User: The target is an antibiotic biosynthesis monooxygenase from a Pseudonocardiales bacterium.

Target sequence: MTNDHEVVDQAVVVIAHYRAQEGAEDTVAALLAEYSGLVRAEPGCAAFSAHQAYEDPREFVLCERYRDRTAFDQHCTSPHYLSIARDRIRPLLDRRDVTLYKGTLEP

Starting nanobody, numbered sequentially: QVKLEESGGGSVQAGGSLRLSCAASGHLPSNRSMGWFRQVPGKEREGVARINVRTGSTWYADSVRDRFTISQDNAKNTVYLQMNSLKLEDTAIYYCTLVQFPPNKSIPAEVVWGQGTQVTVSS

Predicted complex (target, then binder):
């Protein structure tokens, strides 16, 4: 059923909310800073930023954009995703909420 | 080097109970947390429960709150997860985790993972 000669690539936008466990907030912030640089170096990453909340140092939001679904899948299998995000950041969190949105490529 | 020894997994009927154990050995700083993540194959790991062994402070995922209880035996450097009223959706590989919080804040917290133990809940 796939129309192979009319494939419209859609950007993948990711909004993630993290809550660090008590005592882990400084480590999570440092790991996100390191991770951000590696994600932004991916050929398929259009944007990646991580932000710590002003009023609650345990709360973070990640705003990510990937060129298309293939780029997002490559991100999710990258060494830095697996070693930093999955294996080091995620165990330090009390909460992780990730939502994917279809994006529009904008100049 | 920190090592984790896990035990207590297995099979149980829905509504039943299991108790997981995780014993830590090696260089253990006093400020550390221990707990469990679980993973259904092909899905992302999710946190289940955690206890800070110095303070006794606990955390539970909403999906297990009121059914699971985490506790510790400090003399044995062991934590236990009592899993009651088990449901089919609790079927997963359960990984013990330990987080070390070094006293020097310029040294980051470190995570140690266990090998995982299967928990299977059947109807």
């Amino acid at each position: 059923m796939t129309n192979d000669h009319e494939v419209v690539d859609q950007a993948v936008v990711v909004i993630a909310h993290y809550r660090a466990q008590e005592g882990a907030e400084d480590t999570v912030a440092a790991l996100l800073a390191e991770y951000s640089g590696l994600v932004r170096a991916e050929p398929g990453c259009a944007a990646f930023s991580a932000h710590q909340a002003y009023e609650d140092p345990r709360e973070f939001v990640l705003c990510e954009r990937y060129r298309d679904r293939t780029a997002f899948d490559q991100h999710c299998t990258s060494p830095h995703y697996l070693s930093i995000a999955r294996d080091r950041i995620r165990p330090l969190l009390d909460r992780r909420d990730v939502t994917l949105y279809k994006g529009t490529l904008e100049p | 080097q920190v090592k984790l020894e896990e035990s207590g997994g297995g099979s149980v009927q829905a509504g039943g109970s299991l108790r997981l154990s995780c014993a830590a050995s090696g260089h253990l700083p006093s400020n550390r947390s221990m707990g469990w993540f679980r993973q259904v194959p092909g899905k992302e790991r999710e946190g289940v429960a955690r206890i800070n062994v110095r303070t006794g402070s606990t955390w539970y995922a909403d999906s297990v709150r009121d059914r699971f209880t985490i506790s510790q035996d400090n003399a044995k450097n062991t934590v236990y997860l009592q899993m009651n009223s088990l449901k089919l959706e609790d079927t997963a590989i359960y990984y013990c985790t330990l987080v070390q919080f070094p006293p020097n804040k310029s040294i980051p917290a470190e995570v140690v993972w266990g090998q995982g133990t299967q928990v299977t809940v059947s109807s």

Expert: Every structure here, and every gain, loss or lack of change in binding, is computed rather than measured.

User: What happens with R50T, S57L and V99I together?

Expert: The binder's R50, in CDR2, hydrogen-bonds to the target's Q21 and forms a salt bridge with its D94. S57, also in CDR2, has no lasting contact, and V99 in CDR3 rests on the target's L92. Predicted binding is greatly reduced, and the mutant cannot be placed reliably. Threonine cannot form the salt bridge, a plausible cause, though any of the replacements could contribute.

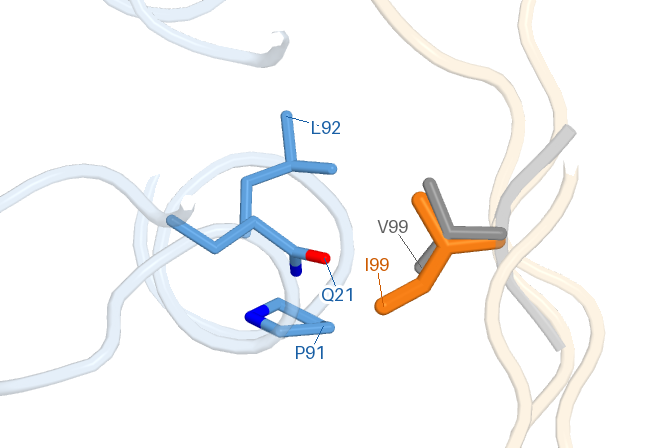
V99I overlaid on the baseline pose near target Q21, P91 and L92, with the old side chain gray, the new one orange and target residues blue. The close-ups each come from a single predicted structure, whose polar contacts are dashed; the text follows the consensus of the predictions, so the two can differ.

User: What about S106R?

Expert: S106 lies in CDR3 and makes no stable contact. The replacement is predicted to improve binding, so it enters the baseline. The arginine does not engage the target either. Elsewhere, binder P108 now meets target T27, while binder W59 stops pressing on target D94. The benefit may be indirect, through the loop's shape.

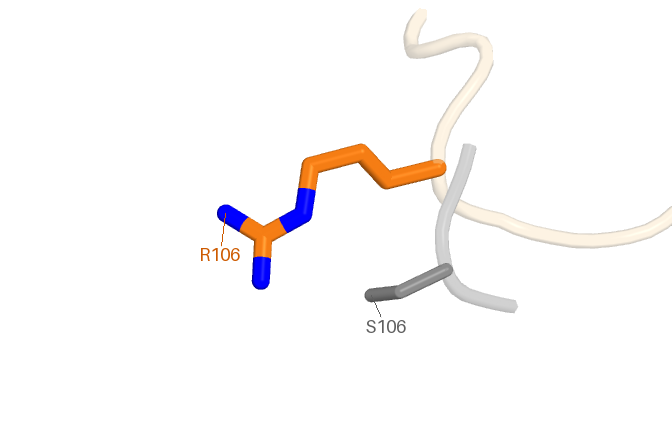
S106R, with no target residue close enough to draw.

User: And F101R with R106G?

Expert: F101, in CDR3, lies against the target's Q21, G23 and A24, where a loop meets a helix; R106 has no partner. This mutant is expected to be a much weaker binder, with no dependable pose. A flexible, charged chain probably covers that patch poorly, and removing the helpful R106 may add to the loss.

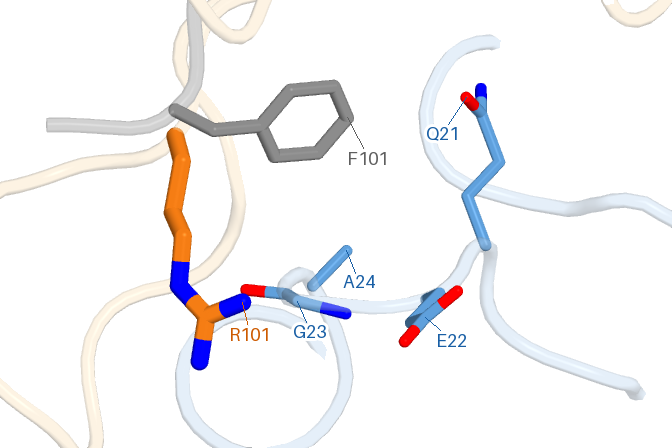
F101R overlaid on the baseline pose beside target Q21, E22, G23 and A24.

User: How do R50D, W59Y and F101V fare?

Expert: R50 touches target Q21 and pairs with D94, whose backbone hydrogen-bonds to W59 of CDR2. F101 covers target Q21, G23 and A24. The combination is predicted to impair binding severely, leaving the docking uncertain. Aspartate could repel D94, and valine offers far less surface than a ring, but these effects cannot be separated.

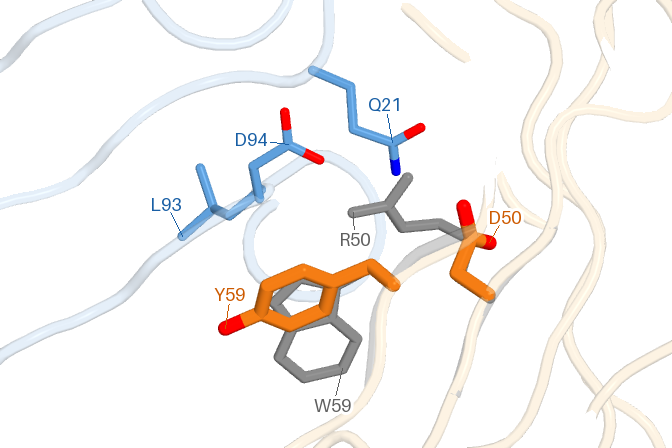
R50D and W59Y overlaid on the baseline pose near target Q21, L93 and D94.

User: What do V99Y and F101L do?

Expert: V99 nestles against the target's helical P91 and L92, and F101 against its Q21, G23 and A24. Predicted binding is sharply reduced, and no convincing complex emerges. Tyrosine may be too bulky at 99, or leucine a poor substitute for the flat ring at 101.

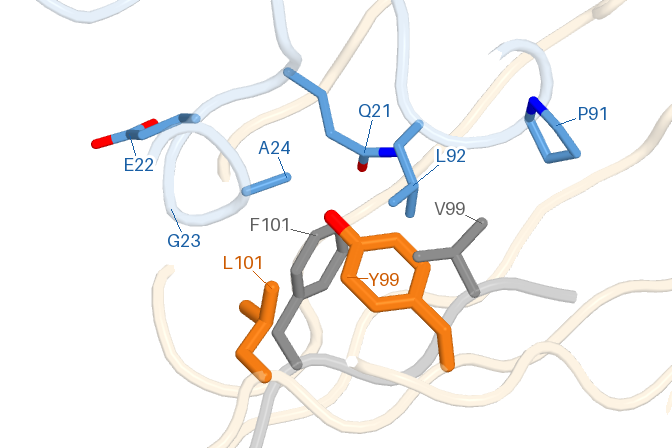
V99Y and F101L with target Q21, E22, G23, A24, P91 and L92.

User: Suppose we take S33T and T55D?

Expert: S33, in CDR1, hydrogen-bonds to target Q21, whereas T55 in CDR2 has no regular contact. The mutant is expected to be a stronger binder, and both replacements are carried forward. T33 keeps the hydrogen bond and D55 remains free of the target, so the contacts do not explain the gain.

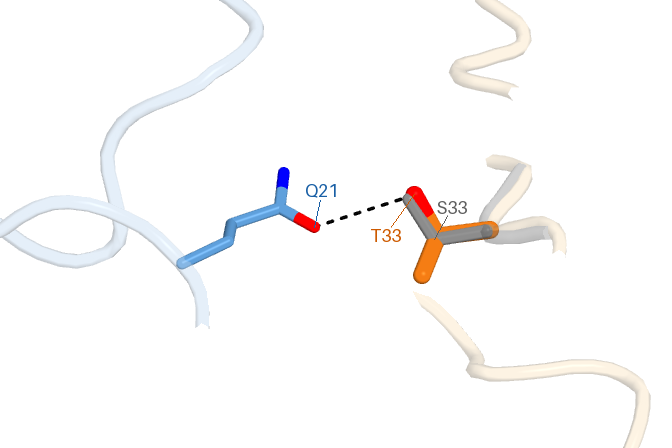
S33T beside target Q21.

User: Does I107Q make a difference?

Expert: I107 is a CDR3 residue with no consistent target partner. Predicted binding is essentially unchanged, and the baseline keeps isoleucine. Glutamine finds no partner either, which probably explains why a polar side chain is tolerated here.

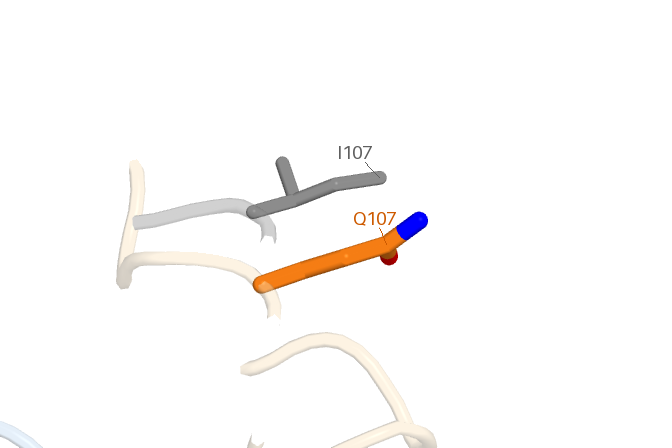
I107Q, with no target residue near enough to show.

User: What about F101M, A109S and V111L, all in CDR3?

Expert: F101 covers target Q21, G23 and A24. A109 touches target T27 and makes a backbone hydrogen bond to it, while V111 sits against target R88, P91 and L92. Together the replacements are predicted to impair binding greatly, and the binder's position becomes uncertain. Losing the ring, adding polarity at 109 or crowding at 111 could each be responsible.

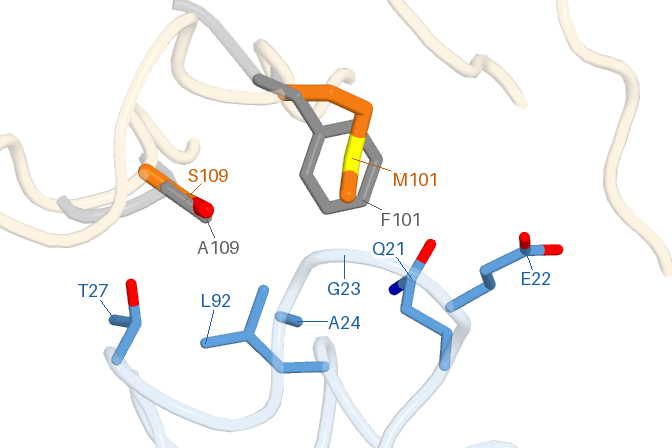
F101M and A109S with target Q21, E22, G23, A24, T27 and L92.

User: And F101Y alone?

Expert: The phenylalanine contacts target Q21, G23 and A24. With tyrosine, predicted binding is reduced, so the baseline stands. Y101 still covers G23 and A24 and now hydrogen-bonds to Q21, but the binder's T33 loses its own bond to Q21. The two hydroxyl groups may be competing for one partner.

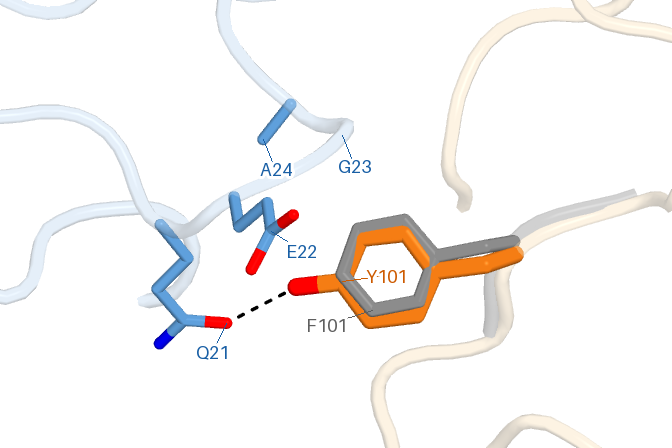
F101Y next to target Q21, E22, G23 and A24.

User: What is the effect of R50W?

Expert: R50 touches target Q21, hydrogen-bonds to the backbone of L93 and forms the salt bridge with D94. The tryptophan mutant is expected to be a far weaker binder and has no trustworthy pose. This single replacement shows that position 50 matters, probably because a rigid, neutral ring cannot match arginine's reach and charge.

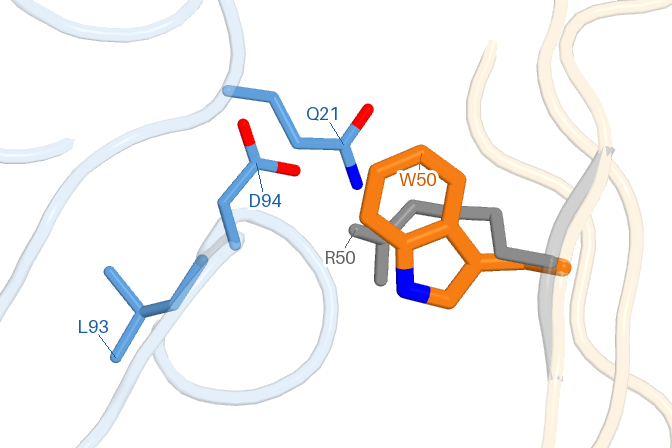
R50W overlaid on the baseline pose near target Q21, L93 and D94.

User: How about T33V, F101Y and A109P together?

Expert: T33 hydrogen-bonds to target Q21, F101 lies over Q21, G23 and A24, and A109 meets T27 through both close contact and a backbone hydrogen bond. This set is predicted to improve binding and becomes the baseline.

V33 now rests against Q21, while Y101 hydrogen-bonds to it and still covers G23 and A24. P109 gives up the backbone bond but fits against target A24, T27 and L92. Binder R50 leaves Q21 and gains a bond to the backbone of D94, and binder P108 eases away from T27. Since F101Y alone was unfavorable, context matters: valine may free Q21 for the tyrosine, and proline may stiffen the loop while adding nonpolar contact. Neither contribution is isolated.

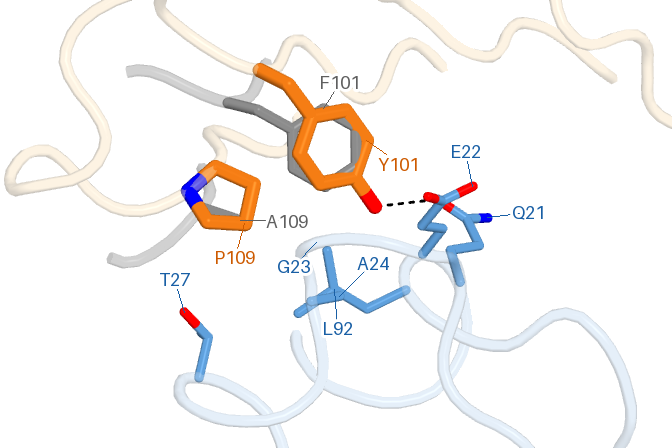
F101Y and A109P with target Q21, E22, G23, A24, T27 and L92.

User: What does Y101S do?

Expert: Y101 hydrogen-bonds to target Q21 and covers G23 and A24. Predicted binding is greatly reduced, with no reliable placement. Serine retains a hydroxyl, but is probably too short to reach Q21 or cover the patch.

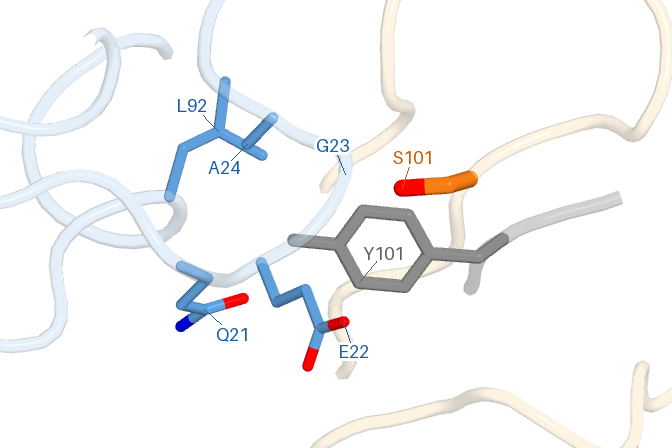
Y101S overlaid on the baseline pose near target Q21, E22, G23, A24 and L92.

User: And Q100N, I107Q and E110L?

Expert: None of these CDR3 residues has a persistent target contact. The mutant is expected to be a much weaker binder, and its docking is unresolved. Direct contacts do not explain this. I107Q was neutral in an earlier baseline, so Q100 or E110 may help hold the loop in shape.

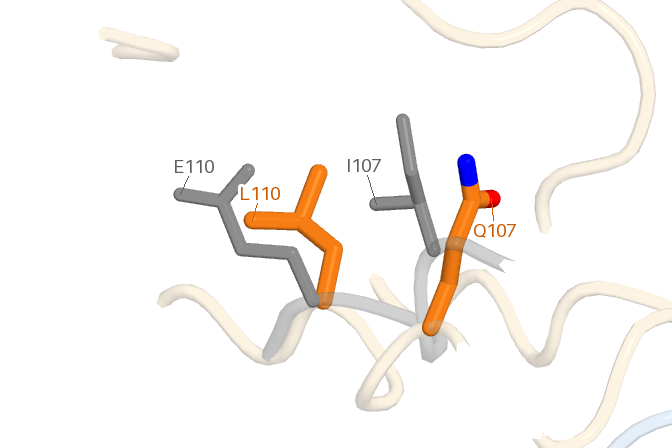
I107Q and E110L overlaid on the baseline pose, with no target residue within drawing range.

User: What follows from V33L with R50Y?

Expert: V33 touches target Q21, and R50 holds target D94 by a salt bridge and a bond to its backbone. The pair is predicted to impair binding heavily, and no credible pose remains. Tyrosine lacks the charge to pair with D94, a likely cause, although the larger leucine may also interfere.

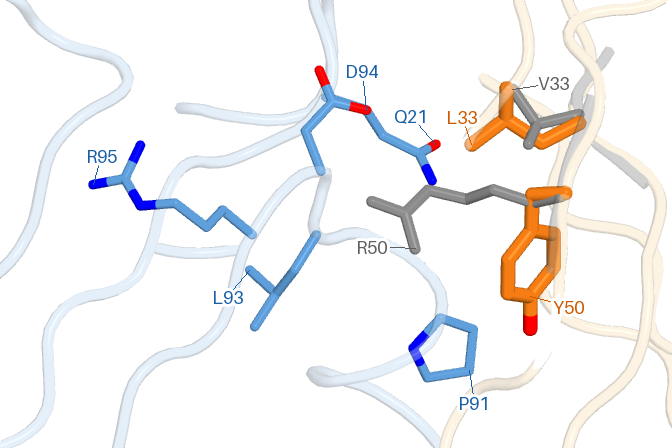
R50Y and V33L overlaid on the baseline pose near target Q21, P91, L93, D94 and R95.

User: What about R50A, V99Y and P108V?

Expert: R50 grips target D94, V99 sits on P91 and L92, and P108 in CDR3 only grazes T27. Predicted binding is much reduced, and the binding geometry is uncertain. Removing the salt bridge and enlarging position 99 are both plausible causes, and the effect of P108V cannot be singled out.

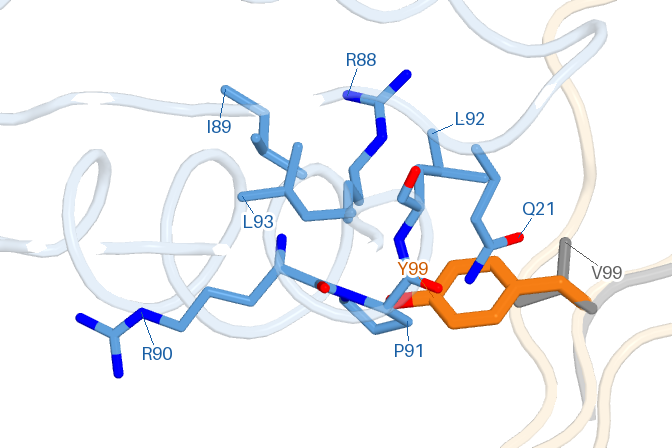
V99Y overlaid on the baseline pose near target Q21, R88, I89, R90, P91, L92 and L93.

User: How does Y101R fare?

Expert: The tyrosine bonds to target Q21 and lies across G23 and A24. Arginine here is expected to give a far weaker binder, without a well-defined pose. It is long and can donate hydrogen bonds, so those properties seem insufficient without an aromatic face.

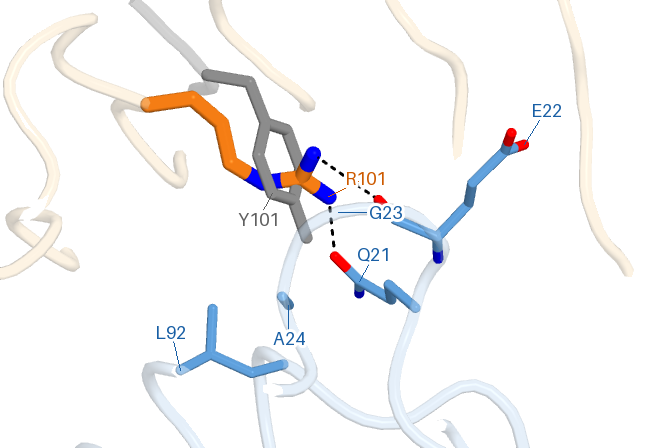
Y101R beside target Q21, E22, G23, A24 and L92.

User: And V99I, Y101A and V111M?

Expert: Both valines contact target P91 and L92, while Y101 engages Q21, G23 and A24. These replacements are predicted to impair binding severely, and the mutant cannot be docked with confidence. Judging from Y101S, losing the ring could suffice, so this says little about the larger side chains at 99 and 111.

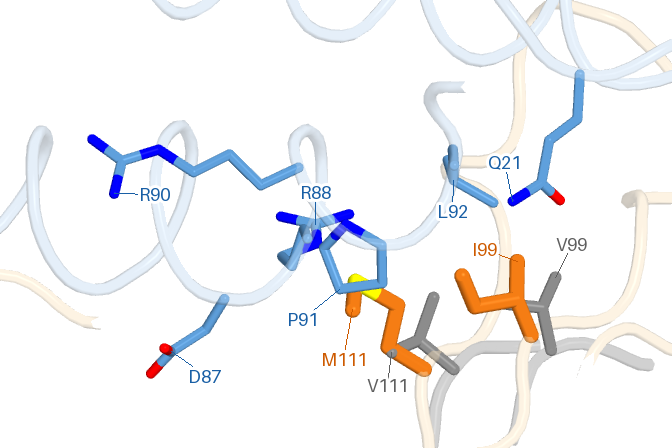
V111M and V99I overlaid on the baseline pose near target Q21, D87, R88, R90, P91 and L92.

User: What happens with V33L, W59L and Y101F?

Expert: V33 touches target Q21, W59 just brushes D94, and Y101 bonds to Q21 while covering G23 and A24. Predicted binding is greatly reduced, although a pose is still obtained. L33 touches Q21, L59 rests on D94, and F101 covers G23 and A24 but cannot make the hydrogen bond. R50 also loses its close fit and backbone bond to D94. Weaker polar anchoring at both sites may explain the drop.

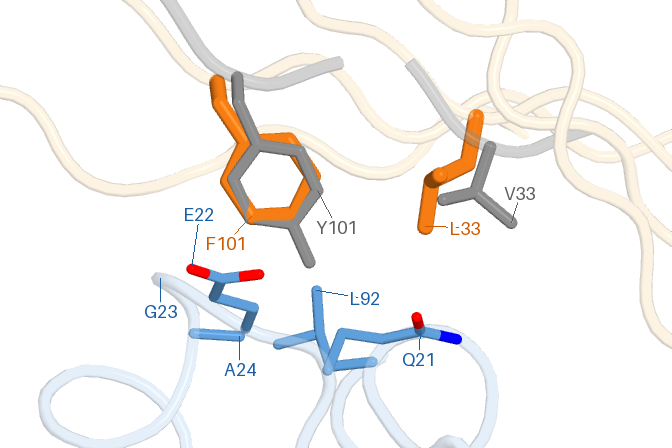
Y101F and V33L with target Q21, E22, G23, A24 and L92.

User: Which design is best overall?

Expert: It is the baseline produced by T33V, F101Y and A109P. Relative to the start it carries S33V, T55D, F101Y, S106R and A109P, and it is expected to be a much stronger binder, with a confidently modelled interface.

Its sequence: QVKLEESGGGSVQAGGSLRLSCAASGHLPSNRVMGWFRQVPGKEREGVARINVRDGSTWYADSVRDRFTISQDNAKNTVYLQMNSLKLEDTAIYYCTLVQYPPNKRIPPEVVWGQGTQVTVSS

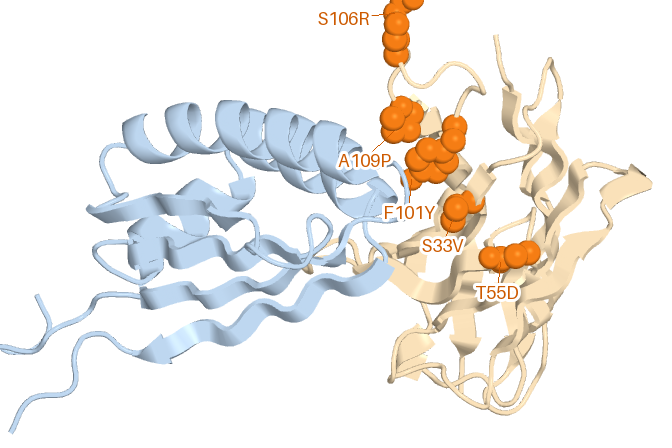
The final complex, with the target pale blue, the binder pale orange and side chains that differ from the start as orange spheres.

User: What does this target want from a binder?

Expert: The predictions favor arginine at binder position 50, paired with target D94, and an aromatic ring at 101 over target G23 and A24. Tyrosine there hydrogen-bonds to target Q21, but was favored only in combination with V33 and P109. That proline supplies compact nonpolar contact with target A24, T27 and L92.

Valines at 99 and 111 cover target P91 and L92. Larger residues appeared only in unfavorable combinations, so keeping valine is a cautious choice. The framework also contributes, though it was never varied: F37 and W113 lie against target P91, E44 pairs with target R90, and R45 with target D87. R106 is favored despite having no direct contact.

The predictions argue against replacing R50, putting a nonaromatic residue at 101, or pairing Y101 with T33 while A109 remains. They also suggest care with Q100 and E110, which may support CDR3 without touching the target.